# Mutations in a minibinder against a Rhodococcus ArsR/SmtB regulator

The target is a metalloregulator ArsR/SmtB family transcription factor from Rhodococcus.

Target sequence: MAETFIRYLVDDLDGDPITDNAQRVEFSFRGIDYRIDLRQSNADTFESVMTPFIDAADAATNRQKNPRHARRSQCTHPPDPEAFSRCDIGLWRTRFEAMADPNRLRILHCLSTGPMRVTDLALATGMTVTAISHAVRKLRDRKIVSRTKNGRNMHYQLDDTSVRTLLHRQRAAATNDSLF

Starting binder sequence: SLRRALARFRREFARFKRKNPEEFRRLKAILRASLSLGNFMPALRRFFKTNRGLGRADYRRFRRALRRVLRAQ

Predicted starting complex, target first:
């Protein structure tokens, strides 16, 4: 039996096959590294949108040449591995504390699939509404989750992109998305 | 076979969507979330238990179709 493998490069933003010169864009945001494959037009738009923020960040970095944080070595030329460690450690400590509780972890897994209200979280997890409310309050206090009023309903969503990406990758590897 | 089981499940899901468009959105979100937790079948049962306006026949059809998918894996 002969089997043919057809491989497409798909634009990750719109989901359509890339028929022109594919552009691989790598960026970091809030401590997470992303890689996205884009058609030329979407890559150009991304660069255009990001340029003002990059320019502003460069200006801010020049103003803040290590005056307050001279407790550790700071470098304006080669990369400073301790700058990565200090920033990542604080954010990851908060994330690990949030994920260490099984109830909070279950809620985070649910919210990695999209916003949900408390009663739907209860149905998905089997937890009581009271237990959900307690766990969500702790996640909100850590700014990992936020809530939005949509009409009469309060929806909770996962704001922390590092947690969302981690749980999304785990879910995609373990689940069959063809069901939905 | 897995392909036939998925086709059957998708037909039941489409039928439910036509009959219950508002509840469909909730059910889809709940099942997507529960799939990541590995407790898909209990979540389905809980949904139909708390939404008593939905027919028991619809629940049994969903349960049957979903069990066929899980067995085909």
């Amino acid at each position: 039996m002969a089997e043919t493998f057809i491989r497409y490069l798909v634009d990750d933003l719109d989901g359509d096959p890339i028929t022109d010169n594919a552009q691989r864009v790598e960026f970091s945001f809030r401590g997470i590294d992303y890689r996205i494959d884009l058609r030329q037009s979407n890559a150009d738009t991304f660069e255009s949108v990001m340029t003002p923020f990059i320019d502003a960040a460069d200006a801010a970095t020049n103003r803040q040449k290590n005056p307050r944080h001279a407790r550790r070595s700071q470098c304006t030329h080669p990369p400073d591995p301790e700058a990565f460690s200090r920033c990542d450690i604080g954010l990851w400590r908060t994330r690990f504390e949030a994920m260490a509780d099984p109830n909070r972890l279950r809620i985070l897994h649910c919210l990695s699939t999209g916003p949900m209200r408390v009663t739907d979280l209860a149905l998905a997890t089997g937890m009581t509404v009271t237990a959900i409310s307690h766990a969500v309050r702790k996640l909100r206090d850590r700014k990992i989750v936020s809530r939005t009023k949509n009409g009469r309903n309060m929806h909770y969503q996962l704001d922390d992109t590092s947690v969302r990406t981690l749980l999304h990758r785990q879910r995609a590897a373990a689940t069959n998305d063809s069901l939905f | 076979s897995l392909r036939r089981a998925l086709a059957r499940f998708r037909r039941e899901f489409a039928r439910f969507k036509r009959k219950n468009p508002e509840e469909f959105r909730r059910l889809k979100a709940i099942l997507r979330a529960s799939l990541s937790l590995g407790n898909f079948m209990p979540a389905l049962r809980r949904f139909f238990k708390t939404n008593r306006g939905l027919g028991r026949a619809d629940y049994r059809r969903f349960r049957r179709a979903l069990r066929r998918v899980l067995r085909a894996q």

All structures and binding outcomes described here are predicted by computation, not measured.

## The surface around target C110, M116 and A124

The first step, A to S at position 33 of the binder, gives a large predicted loss. In helix 2, A33 rests against target C110 and M116, whereas the serine variant cannot be placed reliably. A hydroxyl is probably costly to bury among these sulfur-containing side chains.

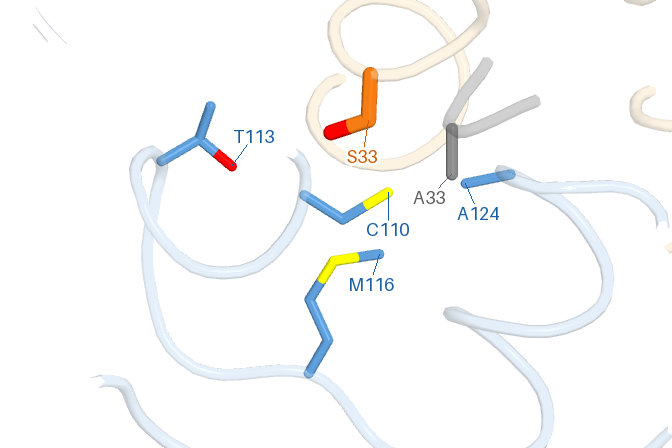
A to S at position 33 beside target C110, T113, M116 and A124, with the old side chain gray, the new one orange and target residues blue. The close-ups each come from a single predicted structure, whose polar contacts are dashed; the text follows the consensus of the predictions, so the two can differ.

Combining F to Y at position 13 with I to M at position 30 makes the modelled interaction much weaker. F13 in helix 1 originally meets target F180, and I30 in helix 2 lies against target D120, L123 and A124. The variant has no dependable pose, and the effects of the added hydroxyl and the more flexible methionine cannot be separated.

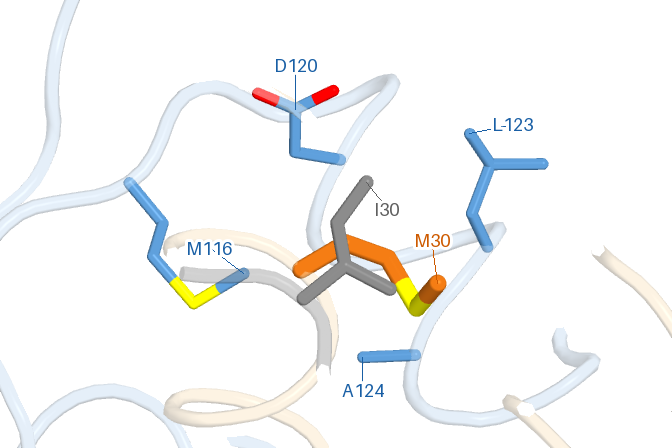
I to M at position 30, overlaid on the earlier pose, with target M116, D120, L123 and A124.

L to K at position 37, in helix 3, is expected to reduce affinity. The leucine nestles among target R106, H109, C110 and T125, and with lysine the binding mode becomes uncertain. A partly buried positive charge near R106 may be a poor substitute for nonpolar packing.

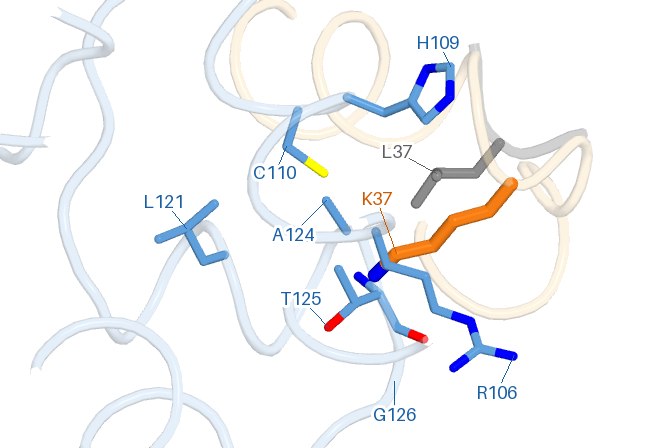
L to K at position 37, overlaid on the earlier pose, with target residues including R106, H109, C110 and T125.

A large predicted loss follows A to Y at position 43. This helix 3 alanine only grazes target L123 and A124, and the tyrosine variant yields no convincing complex. The gap may be too narrow for a large side chain.

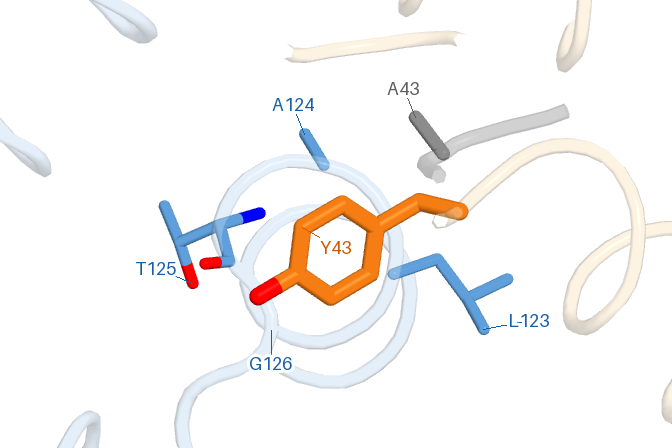
A to Y at position 43, overlaid on the earlier pose, with target L123 through G126.

With L to S at position 37, the modelled interaction gets much weaker. No reliable pose emerges, and serine is probably too short and polar to replace leucine against target H109 and C110. The starting sequence remains the best design so far.

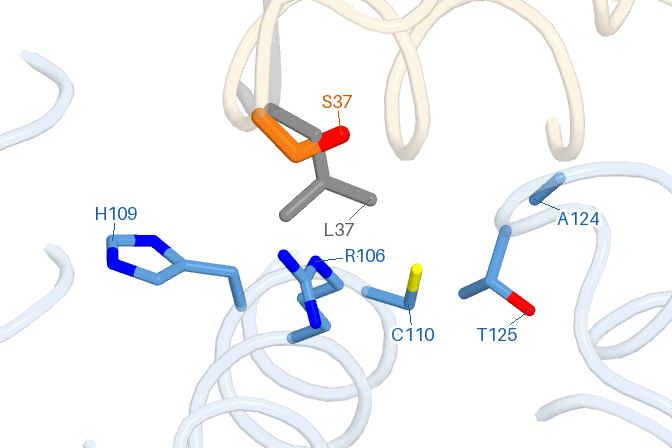
L to S at position 37, with target R106, H109, C110, A124 and T125.

T to A at position 50 brings a predicted gain. The helix 3 threonine presses against target L123, which alanine only brushes, and binder F40 gains a contact with target L179. Trimming a branched, polar side chain may let the binder settle more favorably. A50 is carried forward.

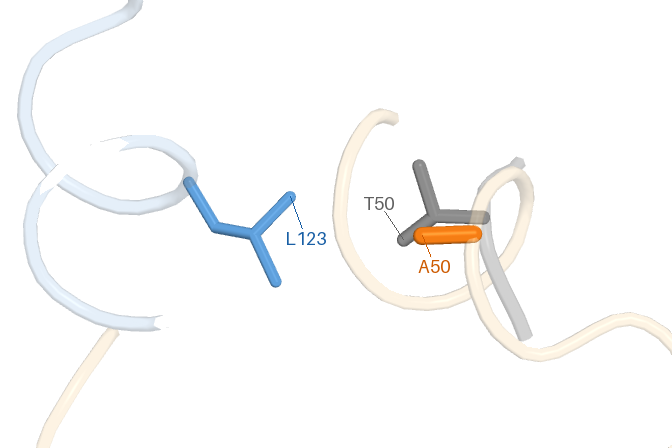
T to A at position 50, with target L123.

I to N at position 30 is expected to reduce affinity sharply. Isoleucine covers target D120, L123 and A124, while the asparagine variant has no well-defined placement. Its amide would presumably give up water without finding good partners on this largely nonpolar patch, and I30 stays.

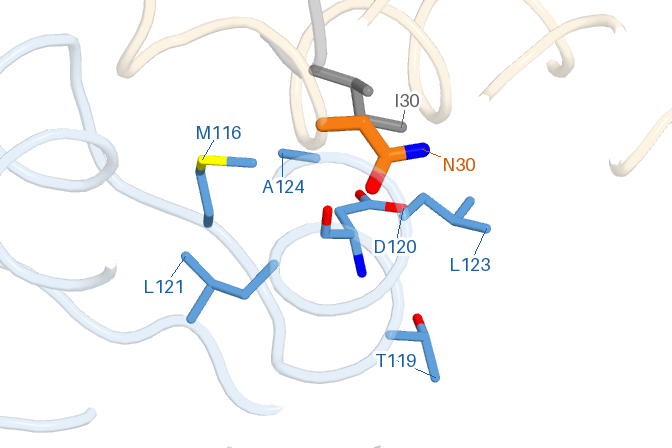
I to N at position 30, overlaid on the earlier pose, with target residues including D120, L123 and A124.

## The charges at target D120 and R106

R to Q at position 26, in helix 2, weakens the modelled interaction. Arginine forms a salt bridge with target D120 while lying against the like-charged target R117. Glutamine keeps only a hydrogen bond to D120, and binder I30, R32 and L35 lose contacts with target D120, T113 and F180, respectively. The salt bridge appears to outweigh any repulsion, and R26 is retained.

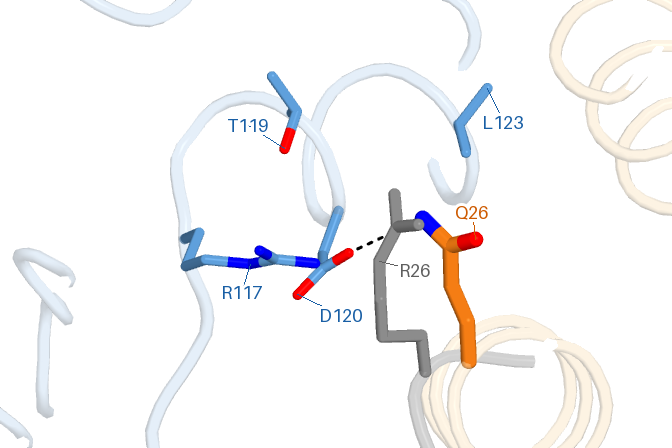
R to Q at position 26, with target R117, T119, D120 and L123.

N to E at position 39, in helix 3, is expected to enhance affinity. In the best design so far, N39 has no consistent partner, whereas glutamate forms a salt bridge with target R106, a likely source of the gain. Binder R32 also pairs with target D177, although it nears target R171, and the binder's A33 backbone hydrogen-bonds to R106. Binder R32, L35 and L37 give up some packing. E39 is carried forward alongside A50.

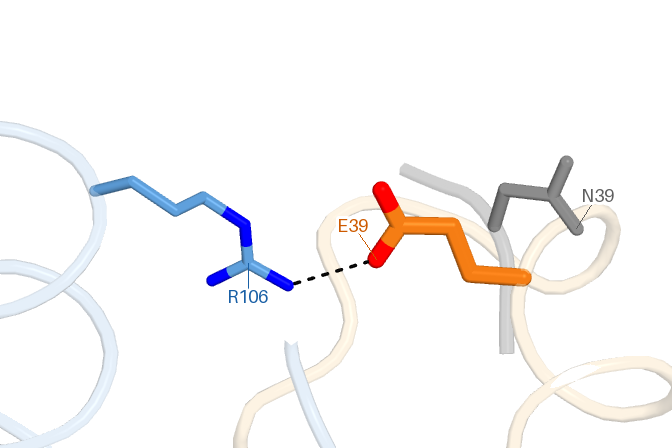
N to E at position 39, with target R106.

R to K at position 26 produces a large predicted loss and is discarded. Lysine preserves the charge that pairs with target D120, yet the complex can no longer be modelled with confidence. Together with the glutamine result, this suggests that the site depends on arginine's reach and flat guanidinium group as well as its charge.

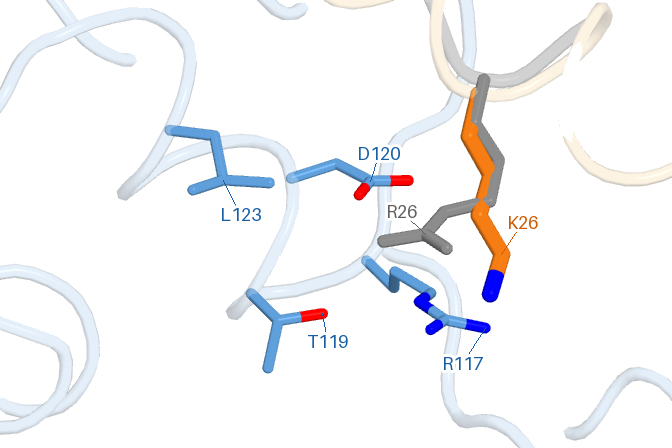
R to K at position 26, overlaid on the earlier pose, with target R117, T119, D120 and L123.

## The target's C terminus and the patch at A124

The modelled interaction gets much weaker when L to A at position 6 accompanies A to Q at position 43. Shortening L6 in helix 1 removes most of its contact with target L179, which also loses binder L37 but gains binder R10. Q43 reaches target A124 and hydrogen-bonds to its backbone. Lost nonpolar contact or crowding at position 43 could be responsible, and neither mutation is kept.

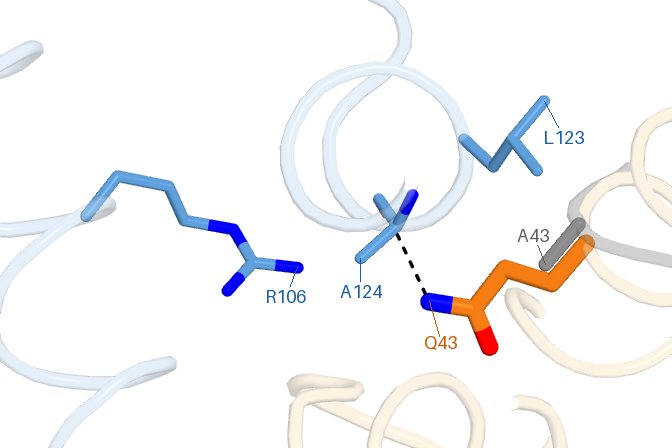
A to Q at position 43, with target R106, L123 and A124.

F to H at position 9, in helix 1, is expected to reduce affinity greatly. Phenylalanine leans on target L179, but histidine finds no lasting contact and the pose shifts. Binder R10 loses its hydrogen bond to the target S178 backbone, and binder F13 leaves target F180. New contacts, including binder S36 with target H109, apparently do not compensate. F9 seems to anchor its helix and is retained.

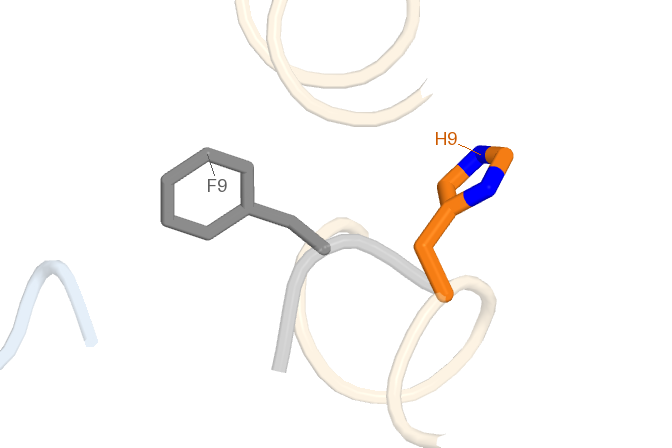
F to H at position 9, with the old binder overlaid on the new pose and no target residue near enough to draw.

Pairing I to L at position 30 with E to N at position 39 gives a large predicted loss. The variant has no trustworthy pose and is set aside. Reverting position 39 removes the charge that pairs with target R106, and leucine may fit target L123 and A124 differently, but this step cannot apportion the loss.

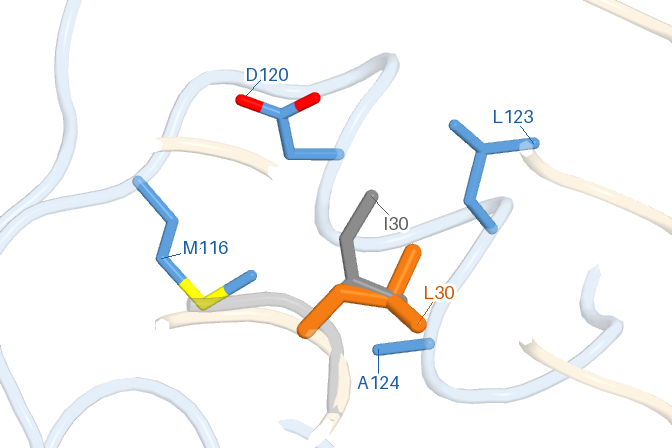
I to L at position 30, with target M116, D120, L123 and A124.

K to N at position 28, together with I to L at position 30, leaves the modelled interaction far weaker. In helix 2, K28 lies along target F180, which the shorter asparagine scarcely reaches. L30 keeps target L123 and A124 but loses D120, and the salt bridge from binder R32 to target D177 disappears. Either mutation may contribute, and both are dropped.

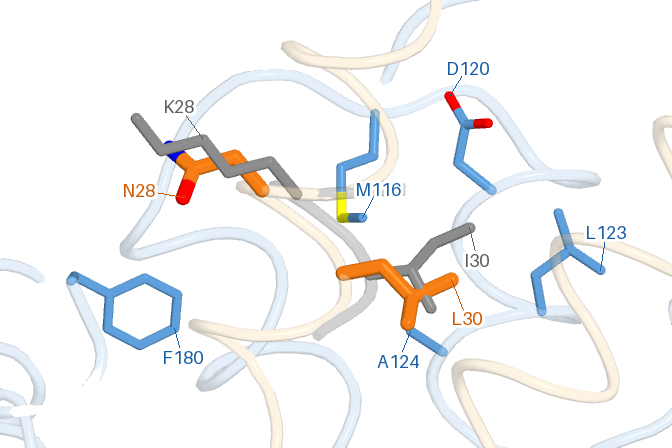
I to L at position 30 and K to N at position 28, with target M116, D120, L123, A124 and F180.

## The stretch from target M116 to L123

A to I at position 33 causes a large predicted loss. Alanine fits against target C110 and M116 while its backbone hydrogen-bonds to target R106, and isoleucine leaves the pose unresolved. Since serine also fares poorly, the site seems to need a residue both small and nonpolar. A33 stays.

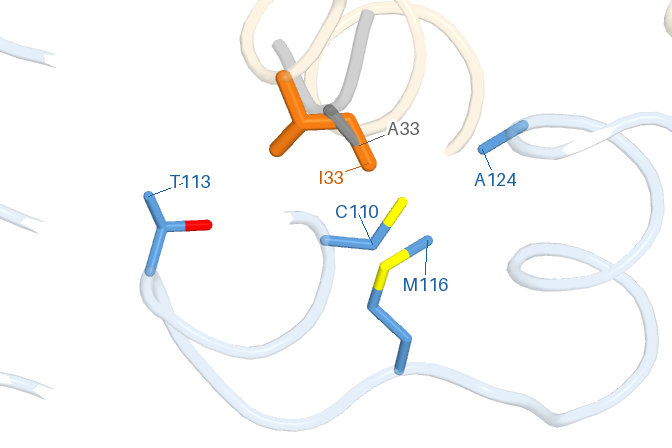
A to I at position 33, with target C110, T113, M116 and A124.

With F to L at position 13 and A to I at position 29, the modelled interaction gets stronger. L13 preserves the contact with target F180. In helix 2, A29 only skims target T113 and M116, whereas isoleucine sits firmly against M116 and D120. Filling this space may outweigh the packing lost by binder L6 and L37 at target L179 and by binder R26 at D120, although neither mutation is tested alone. Both join the best design so far.

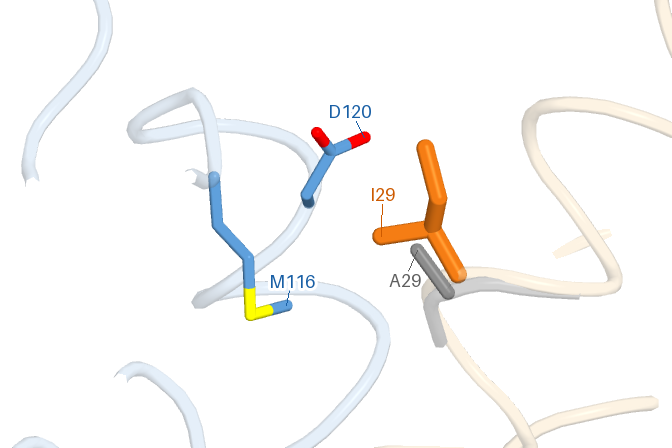
A to I at position 29, with target M116 and D120.

N to H at position 51 leaves predicted affinity essentially unchanged. This loop asparagine has no regular partner, and histidine makes only glancing contact with target L123. The position is probably too peripheral for the exchange to matter, and N51 remains.

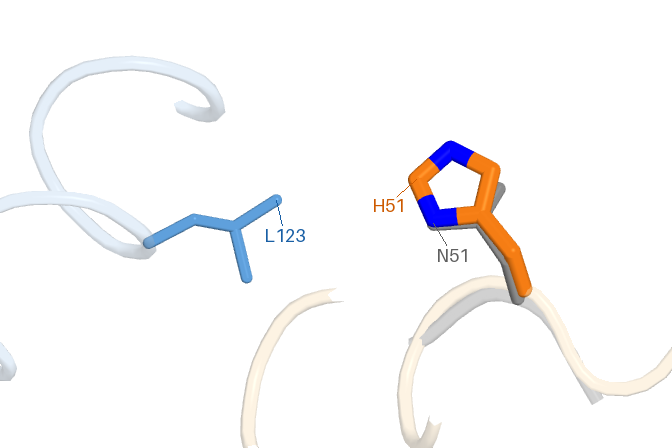
N to H at position 51, with target L123.

On its own, I to L at position 30 is expected to reduce affinity. Leucine retains target L123 and A124 and adds D120, but binder L13 and R32 both lose contact with target F180. The local contacts do not explain the loss, though altered branching may disturb how the rest of the binder sits. I30 is kept.

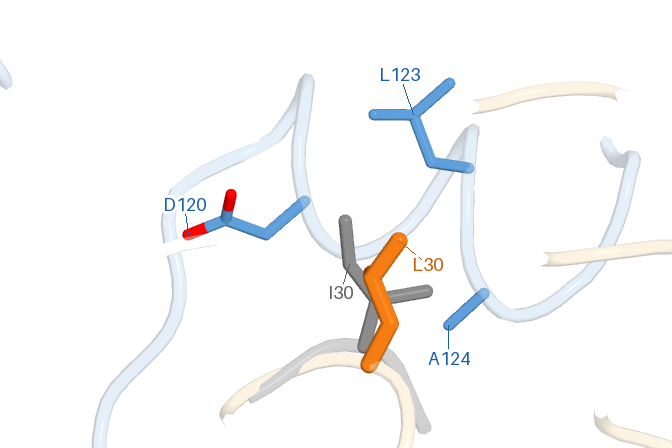
I to L at position 30, with target D120, L123 and A124.

## The whole interface

The best design overall shows a large predicted gain over the start. It carries F to L at position 13, A to I at position 29, N to E at position 39 and T to A at position 50.

Final binder sequence: SLRRALARFRRELARFKRKNPEEFRRLKIILRASLSLGEFMPALRRFFKANRGLGRADYRRFRRALRRVLRAQ

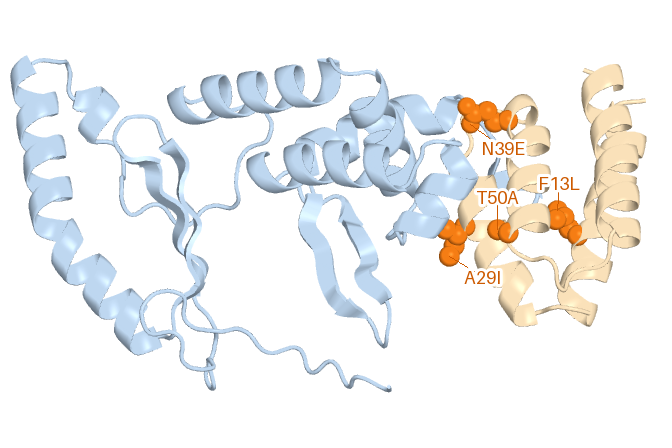
The final complex, with the target pale blue, the binder pale orange and side chains that differ from the start as orange spheres.

The predictions favor closely fitted nonpolar side chains where binder helix 2 meets target C110, M116, L123 and A124. These are alanine at position 33, isoleucine at position 30 and, on the evidence of a paired mutation, isoleucine at position 29. At the target's C terminus, they favor hydrophobic cover, with binder F9 and F40 against L179, and binder L13, F24 and L31 around F180. Two salt bridges complement this packing, from binder R26 to target D120 and from binder E39 to target R106. Binder R32 and R46 add further polar contacts in the model, but their importance is untested.

In helix 3, the predictions favor leucine at position 37 and small residues at positions 43 and 50. They disfavor polar replacements at positions 9, 30, 33 and 37, and added bulk at positions 33 and 43. Shape appears to matter alongside chemical class, since even lysine for R26 or leucine for I30 is expected to reduce affinity.